Substitutions in an antibody Fv against holo-[acyl-carrier-protein] synthase

The target is bacterial holo-[acyl-carrier-protein] synthase: MLYTGTDIIEIRRIKAAEARWGEHFLNRIFTPAELSLCKDRFPSLAARFAAKEAVIKVLSLPKNQSYTEIETLNLPEGQPSVNLYGQARDKANILGIKHLSISLSHCREYAIAMVVAQD

The starting Fv, numbered sequentially along each chain: VH: EVQLLESGGGLVQPGGSLRLSCAASGFTFSDFAMSWVRQAPGKGLEWVSSISAKSGLTYYADSVKGRFTISRDNSKNTLYLQMNSLRAEDTAVYYCARGVLFTPSGKILSSVWGQGTTVTVSS VL: QAVLTQPASLSASPGASASLTCTLRSGYDVEDTAIYWYQQKPGSPPQYLLRYFDDDQKQQGSGVPSRFSGSKDASANAGILLISGLQSEDEADYYCMIKILAILVFGGGTKLTVL

Folding the sequences together gives this model.
Amino acid sequence: MLYTGTDIIEIRRIKAAEARWGEHFLNRIFTPAELSLCKDRFPSLAARFAAKEAVIKVLSLPKNQSYTEIETLNLPEGQPSVNLYGQARDKANILGIKHLSISLSHCREYAIAMVVAQD
Amino acid sequence: EVQLLESGGGLVQPGGSLRLSCAASGFTFSDFAMSWVRQAPGKGLEWVSSISAKSGLTYYADSVKGRFTISRDNSKNTLYLQMNSLRAEDTAVYYCARGVLFTPSGKILSSVWGQGTTVTVSS
Amino acid sequence: QAVLTQPASLSASPGASASLTCTLRSGYDVEDTAIYWYQQKPGSPPQYLLRYFDDDQKQQGSGVPSRFSGSKDASANAGILLISGLQSEDEADYYCMIKILAILVFGGGTKLTVL
């Protein structure tokens, strides 16, 4: 069975949250590895925020899900990949998810993530 | 009272090294990202380097990348800048700066700058 | 292709207002950017004046008089520092700055002369 989730976000919302809360916002939402990967590129951060939202939808995770348990990095060839930890990983195991694939994109104003999970 | 005090500047020959320190007091140092900003004589402000509060990430201007290393010791409330392979264009007053922080309670803590320490690179 | 552009100098009379501009390069949108303003007098470090994102997300620096205020001109892609009721002590260099995560980007500064 295939499970799908998608999310789109205005990059401006990530910029505004960072402008308001600085590292407090960043550390609550992103892992150190995600921050190192994205550095000063807000479209990359926004895409990974959308990825967390898309995974939450695809796994039916609770509203208070920790965002740092859903991590999107790159494979050696540059393609995005998702790592799950903690409760997010436990839920994926309960659902029998064997494969989790992700695609990211952005334009000037928006970032989008699409997630496909397969049991 | 929030204070930042830079030290370690001086006269050095091209190719030499210096280590700058910034002693912080009056605030929870580990909560803040910190930066080094320099100003050459008669010139404007130039960002040099930053270090994040908790993630340990470091950022460098292209002009200093590979030559300068920013670090912090939260137990000593001290920010450092190790400067290697110094060049004449590195001559400047070096300022330690604390960024603006929004606390969880909604209070906004202002940006603060030290008095600066002078680095002169001359043969 | 500087990221932030400020006029090199500006003159205004005591009691008047001065409007200092900070224009962002194409590729940056002032509406998504917090603009920080600093004052620097000769021989002194820069002093934080204020930051402005919008009317709901703005901050005056400690001890900075209310006659200093920030705004934006979206059509010009510019941040604005307004100084009303100019006094002789307002004569200084003024820098704008934007923050891209942990990276700071400064304008070239404007020398304000009060005549």

All structures and changes in binding described here are computed predictions, unconfirmed by measurement.

1. The first mutant has lysine in place of heavy-chain Ser52 and leucine in place of light-chain framework Arg51, residues that graze target Glu23 and Ala19, respectively. Predicted binding is reduced relative to the starting design, which remains the reference. The mutant cannot be placed reliably on the target, and neither substitution can be blamed alone.

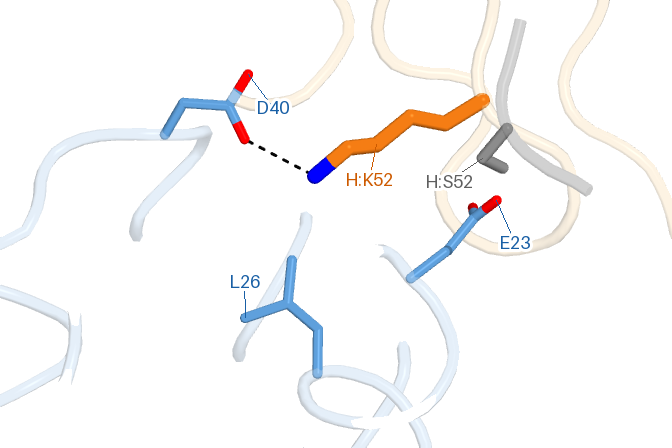
Lysine (orange) in place of heavy-chain Ser52 (gray), with target Glu23, Leu26 and Asp40 (blue). Dashes in these pictures mark polar contacts in a single prediction; the description keeps to bonds found in a majority of the models.

2. Arginine in place of heavy-chain Tyr59 is paired with glutamine in place of light-chain Leu101. The CDR-H2 tyrosine lies against target Lys39, and the CDR-L3 leucine sits among target Glu18, Leu26, Asp40, Phe42 and Leu45. Computed binding goes down sharply. No dependable model of the complex emerges, and either substitution could be responsible.

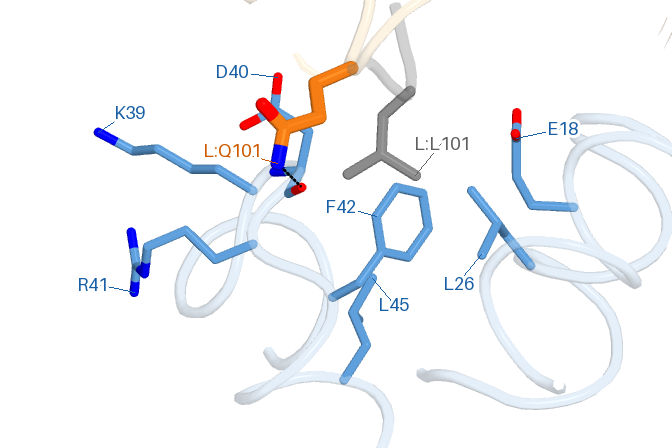
Glutamine in place of light-chain Leu101, with target Leu26, Lys39 and Phe42.

3. Glutamine in place of light-chain Leu101 now stands alone, at the site lined by target Leu26, Phe42 and Leu45. It is predicted to impair binding severely, again leaving no reliable structure. Probably this largely hydrophobic pocket cannot repay the cost of stripping water from a polar amide.

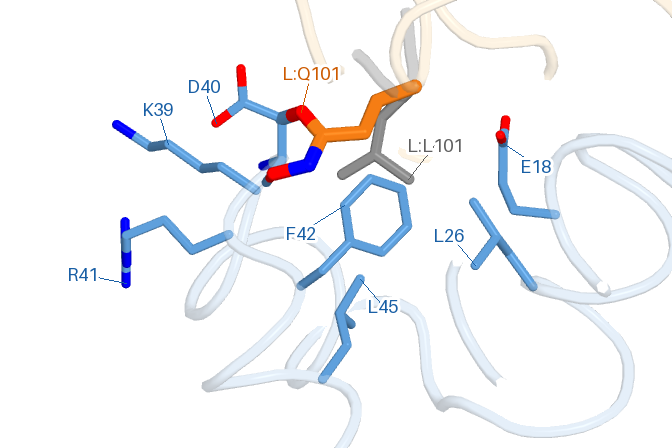
Glutamine in place of light-chain Leu101, with target Leu26, Phe42 and Leu45.

4. Valine in place of light-chain Ile100 shortens a CDR-L3 residue that brushes target Asp40 and Phe42. Predicted binding is essentially unchanged, and isoleucine stays. Valine still just reaches the phenylalanine, so the missing carbon seems to contribute little.

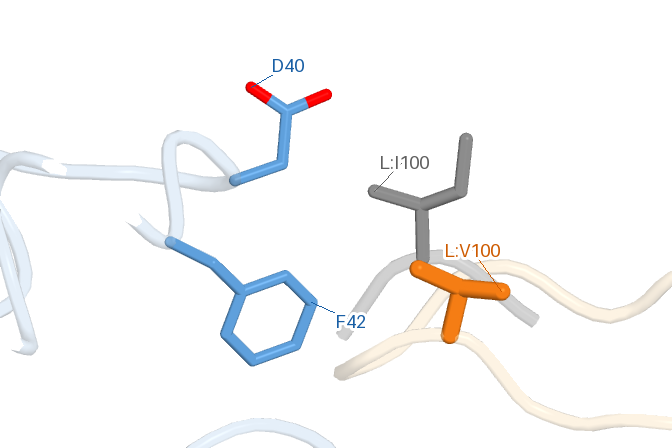
Valine in place of light-chain Ile100, with target Asp40 and Phe42.

5. This mutant has threonine in place of heavy-chain Ser52 (CDR-H2) and valine in place of light-chain Asp32 (CDR-L1). The serine grazes target Glu23, while the aspartate forms a salt bridge with target Arg12. Predicted binding is greatly improved, and the mutant becomes the reference. Threonine packs against target Glu23, valine rests on target Arg12, Lys15 and Ala16, and light-chain Asp29 takes over the salt bridge. Added packing with the charge pair preserved may explain the gain, although the two contributions cannot be separated.

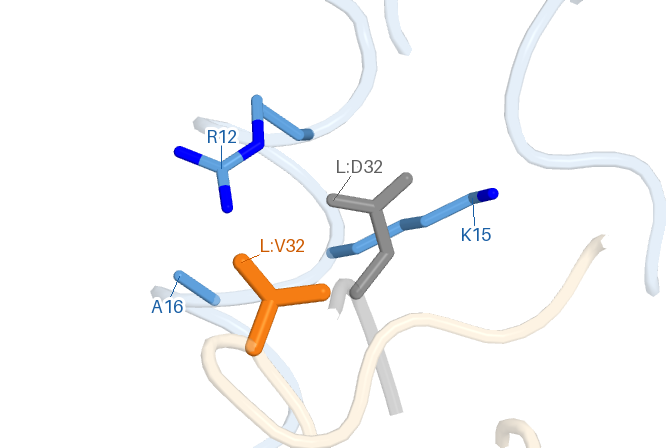
Valine in place of light-chain Asp32, with target Arg12, Lys15 and Ala16.

6. Tyrosine in place of light-chain Asp29 alters the CDR-L1 residue now paired with target Arg12. Computed binding goes down steeply. Tyrosine finds no lasting contact, and light-chain Val32 also loses touch with the arginine. The carboxylate probably both attracts this flexible side chain and positions it for packing.

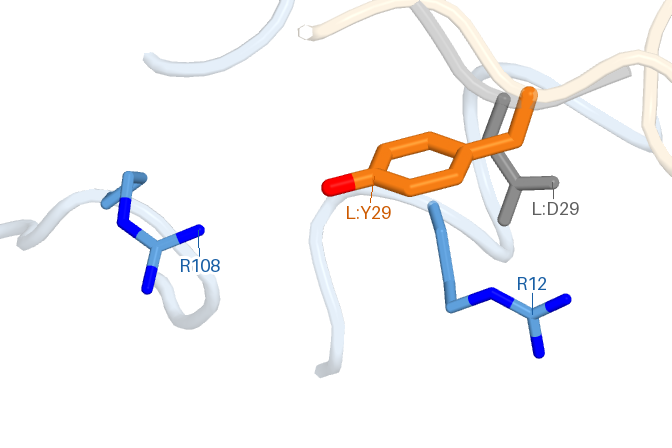
Tyrosine in place of light-chain Asp29, with target Arg12 and Arg108.

7. Leucine in place of light-chain Asp54 removes a CDR-L2 charge in marginal contact with target Arg20. Predicted binding holds about level, and the reference stands. Leucine makes equally little contact, suggesting a peripheral position.

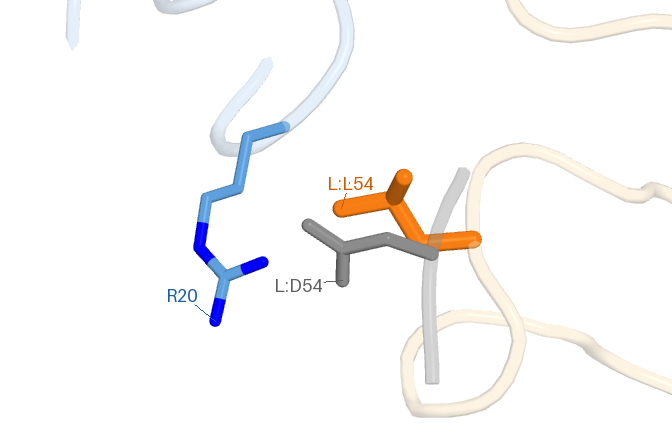
Leucine in place of light-chain Asp54, with target Arg20.

8. Histidine in place of heavy-chain Ala53 enlarges a CDR-H2 residue whose backbone hydrogen-bonds to target Glu23. The substitution is predicted to impair binding. Histidine packs against that glutamate and hydrogen-bonds to both it and target Asn27, but heavy-chain Phe102 loses contact with target Gly22. The bulkier ring may gain its local bonds at the expense of fit elsewhere.

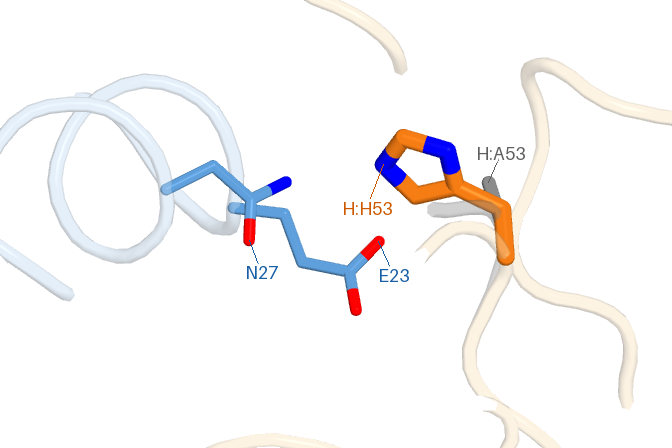
Histidine in place of heavy-chain Ala53, with target Glu23 and Asn27.

9. Serine in place of light-chain Thr33 takes a methyl group from a CDR-L1 residue that skims target Ala19. Computed binding goes up, making this the new reference. The local contact remains slight, but target Glu18 gains a salt bridge with light-chain Lys99 and a hydrogen bond with the backbone of light-chain Leu101. The benefit appears indirect, perhaps because the smaller residue lets CDR-L3 settle differently.

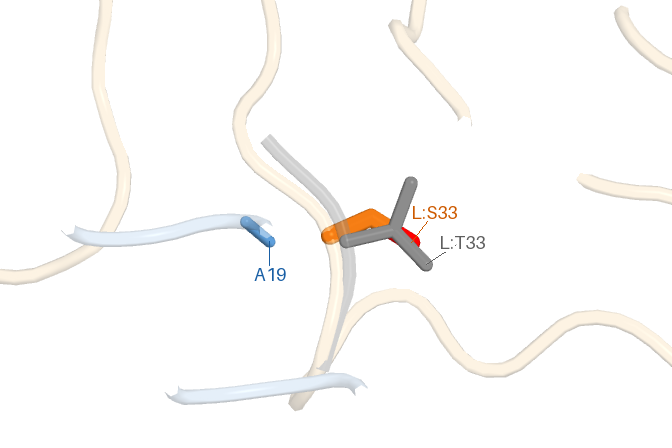
Serine in place of light-chain Thr33, with target Ala19.

10. Valine in place of heavy-chain Phe102 removes a CDR-H3 ring that lies against target Arg20 and Trp21. Predicted binding is improved, and valine is carried into the reference. It keeps only the tryptophan contact. Light-chain Gln57 also parts from that tryptophan, and light-chain Leu101 loses its hydrogen bond to target Glu18. These losses do not explain the gain, though a smaller side chain may fit more easily.

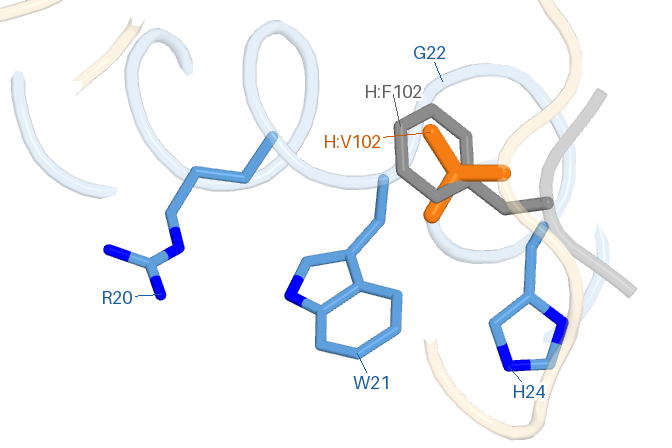
Valine in place of heavy-chain Phe102, with target Arg20 and Trp21.

11. Phenylalanine in place of light-chain Leu101 puts a ring where leucine contacts target Glu18, Leu26, Asp40, Phe42 and Leu45. Computed binding hardly moves, so leucine is retained. Phenylalanine meets the same residues and restores the backbone hydrogen bond to the glutamate. Taken with the glutamine mutant, this suggests that hydrophobic character matters more here than exact shape.

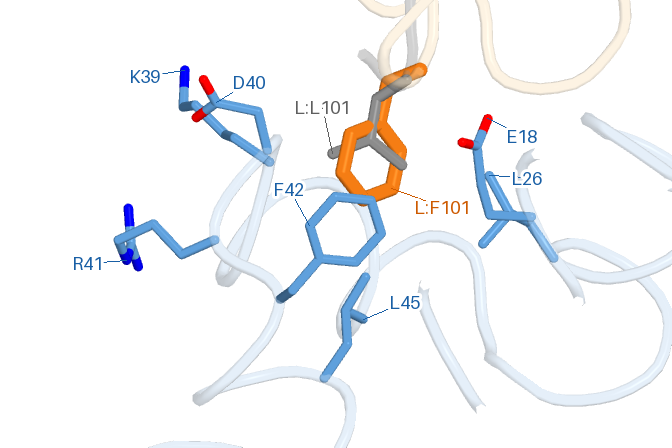
Phenylalanine in place of light-chain Leu101, with target Glu18, Leu26, Phe42 and Leu45.

12. Serine in place of light-chain Asp54 removes a carboxylate that, in the current reference, forms a salt bridge with target Arg20. Predicted binding is effectively unchanged, and aspartate stays. Serine has no persistent contact, while light-chain Gln57 gains a hydrogen bond to the arginine's backbone. Either this compensates or the salt bridge is worth little.

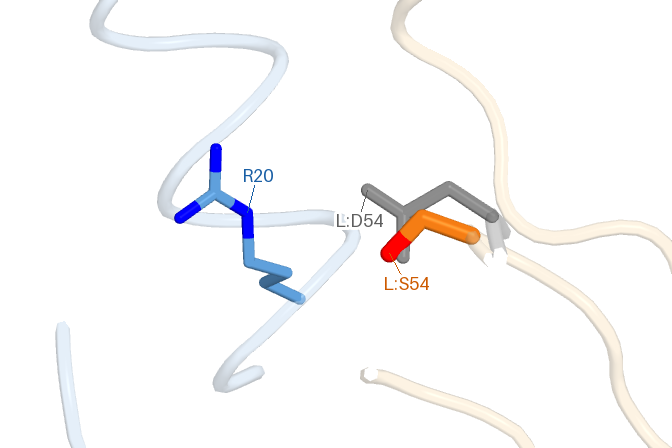
Serine in place of light-chain Asp54, with target Arg20.

13. Asparagine in place of light-chain Asp54 neutralizes the same partner of target Arg20 while preserving its size. Computed binding stays about the same, and the reference is kept. Asparagine holds no steady contact, and no compensating bond appears. The salt bridge therefore seems dispensable, as water-exposed charge pairs often are.

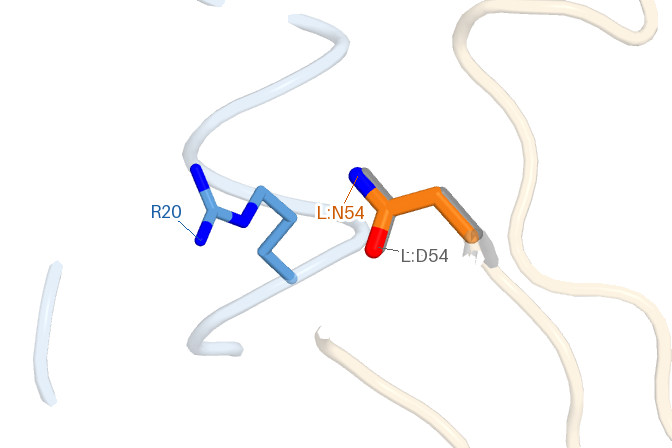
Asparagine in place of light-chain Asp54, with target Arg20.

14. Phenylalanine in place of light-chain Ile100 enlarges a residue that now packs against target Phe42. No clear change in binding is predicted, and isoleucine is retained. The ring keeps that contact, and light-chain Leu101 regains its backbone hydrogen bond to target Glu18. As with valine, the site appears tolerant of different hydrophobic sizes.

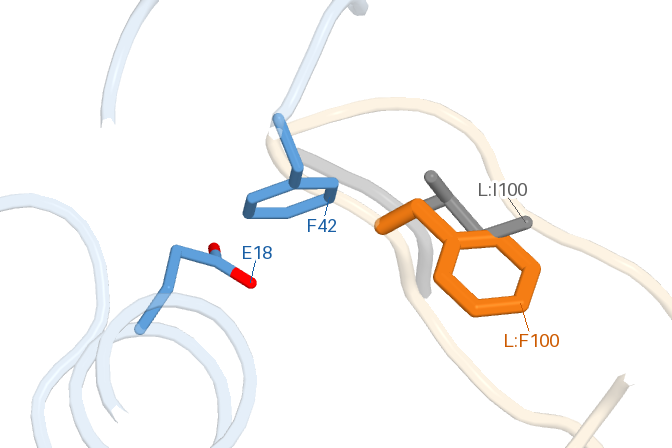
Phenylalanine in place of light-chain Ile100, with target Glu18 and Phe42.

15. Histidine in place of heavy-chain Leu57 (CDR-H2) accompanies methionine in place of light-chain Ala34 (CDR-L1). The leucine rests on target Leu35 and Ser36, and the alanine just reaches target Ala19. Predicted binding is reduced. Histidine keeps both contacts and hydrogen-bonds to the serine's backbone, while methionine packs against target Ala19. However, light-chain Arg51 loses its hydrogen bonds to the backbone of target Ala19 and Arg20. That loss may outweigh the gains, but it cannot be assigned to either substitution.

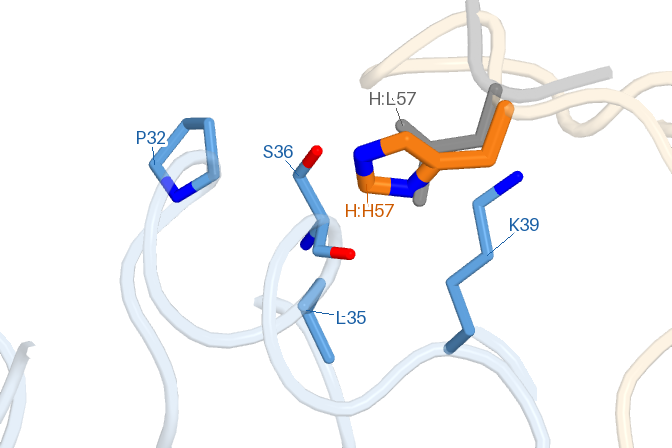
Histidine in place of heavy-chain Leu57, with target Leu35 and Ser36.

16. Arginine in place of heavy-chain Tyr59 is made alone. The tyrosine lies along target Lys39 and hydrogen-bonds to its backbone. Predicted binding is about unchanged, and tyrosine stays. Arginine instead forms a salt bridge with target Asp40, while heavy-chain Thr58 loses its backbone hydrogen bond to target Lys39, an apparently even trade. This supports glutamine as the main cause of the loss in mutant 2, although the reference has since changed.

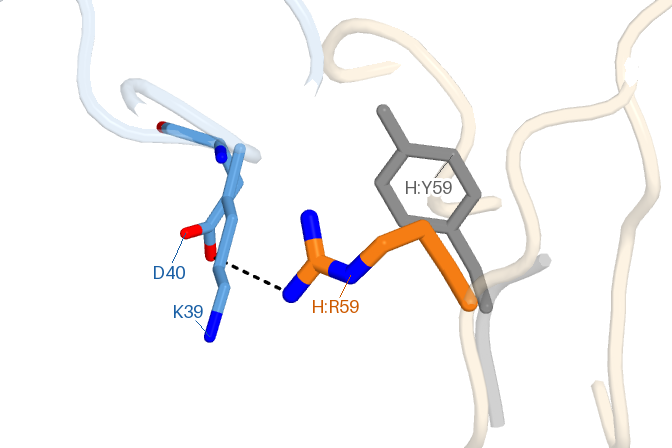
Arginine in place of heavy-chain Tyr59, with target Lys39 and Asp40.

The best design is mutant 10, which carries heavy-chain Thr52 and Val102 with light-chain Val32 and Ser33. Its interface is modelled with confidence, and predicted binding is greatly improved over the start.

Its sequence: VH: EVQLLESGGGLVQPGGSLRLSCAASGFTFSDFAMSWVRQAPGKGLEWVSSITAKSGLTYYADSVKGRFTISRDNSKNTLYLQMNSLRAEDTAVYYCARGVLVTPSGKILSSVWGQGTTVTVSS VL: QAVLTQPASLSASPGASASLTCTLRSGYDVEVSAIYWYQQKPGSPPQYLLRYFDDDQKQQGSGVPSRFSGSKDASANAGILLISGLQSEDEADYYCMIKILAILVFGGGTKLTVL

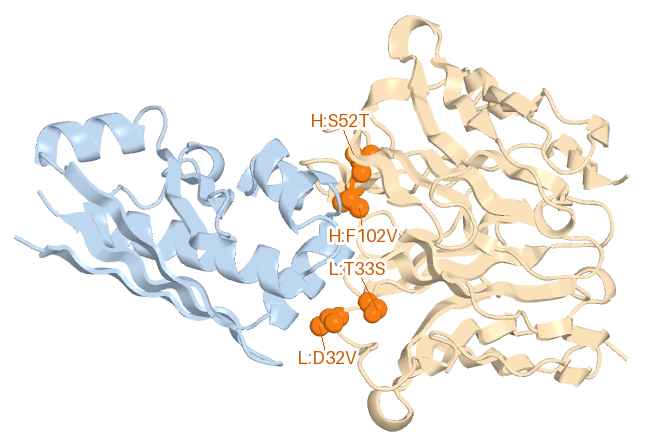
The final complex, with the target pale blue, the Fv pale orange and the substituted side chains as orange spheres.

The predictions favor a hydrophobic residue, leucine or phenylalanine, at light-chain 101 for the pocket of target Leu26, Phe42 and Leu45, and aspartate at light-chain 29 to pair with target Arg12. They also favor heavy-chain Thr52 and light-chain Val32, taken together, for packing against the target's helices. Compact side chains are preferred at light-chain 33 (serine), heavy-chain 53 (alanine) and heavy-chain 102 (valine). Light-chain Lys99 and Arg51 seem worth keeping within reach of target Glu18 and the backbone of target Ala19 and Arg20, respectively, though neither is tested alone. Light-chain 54 and 100 and heavy-chain 59 tolerate the alternatives tried. The predictions argue against a polar amide in the hydrophobic pocket, loss of the acidic partner of target Arg12, and added bulk that makes local contacts while disturbing others.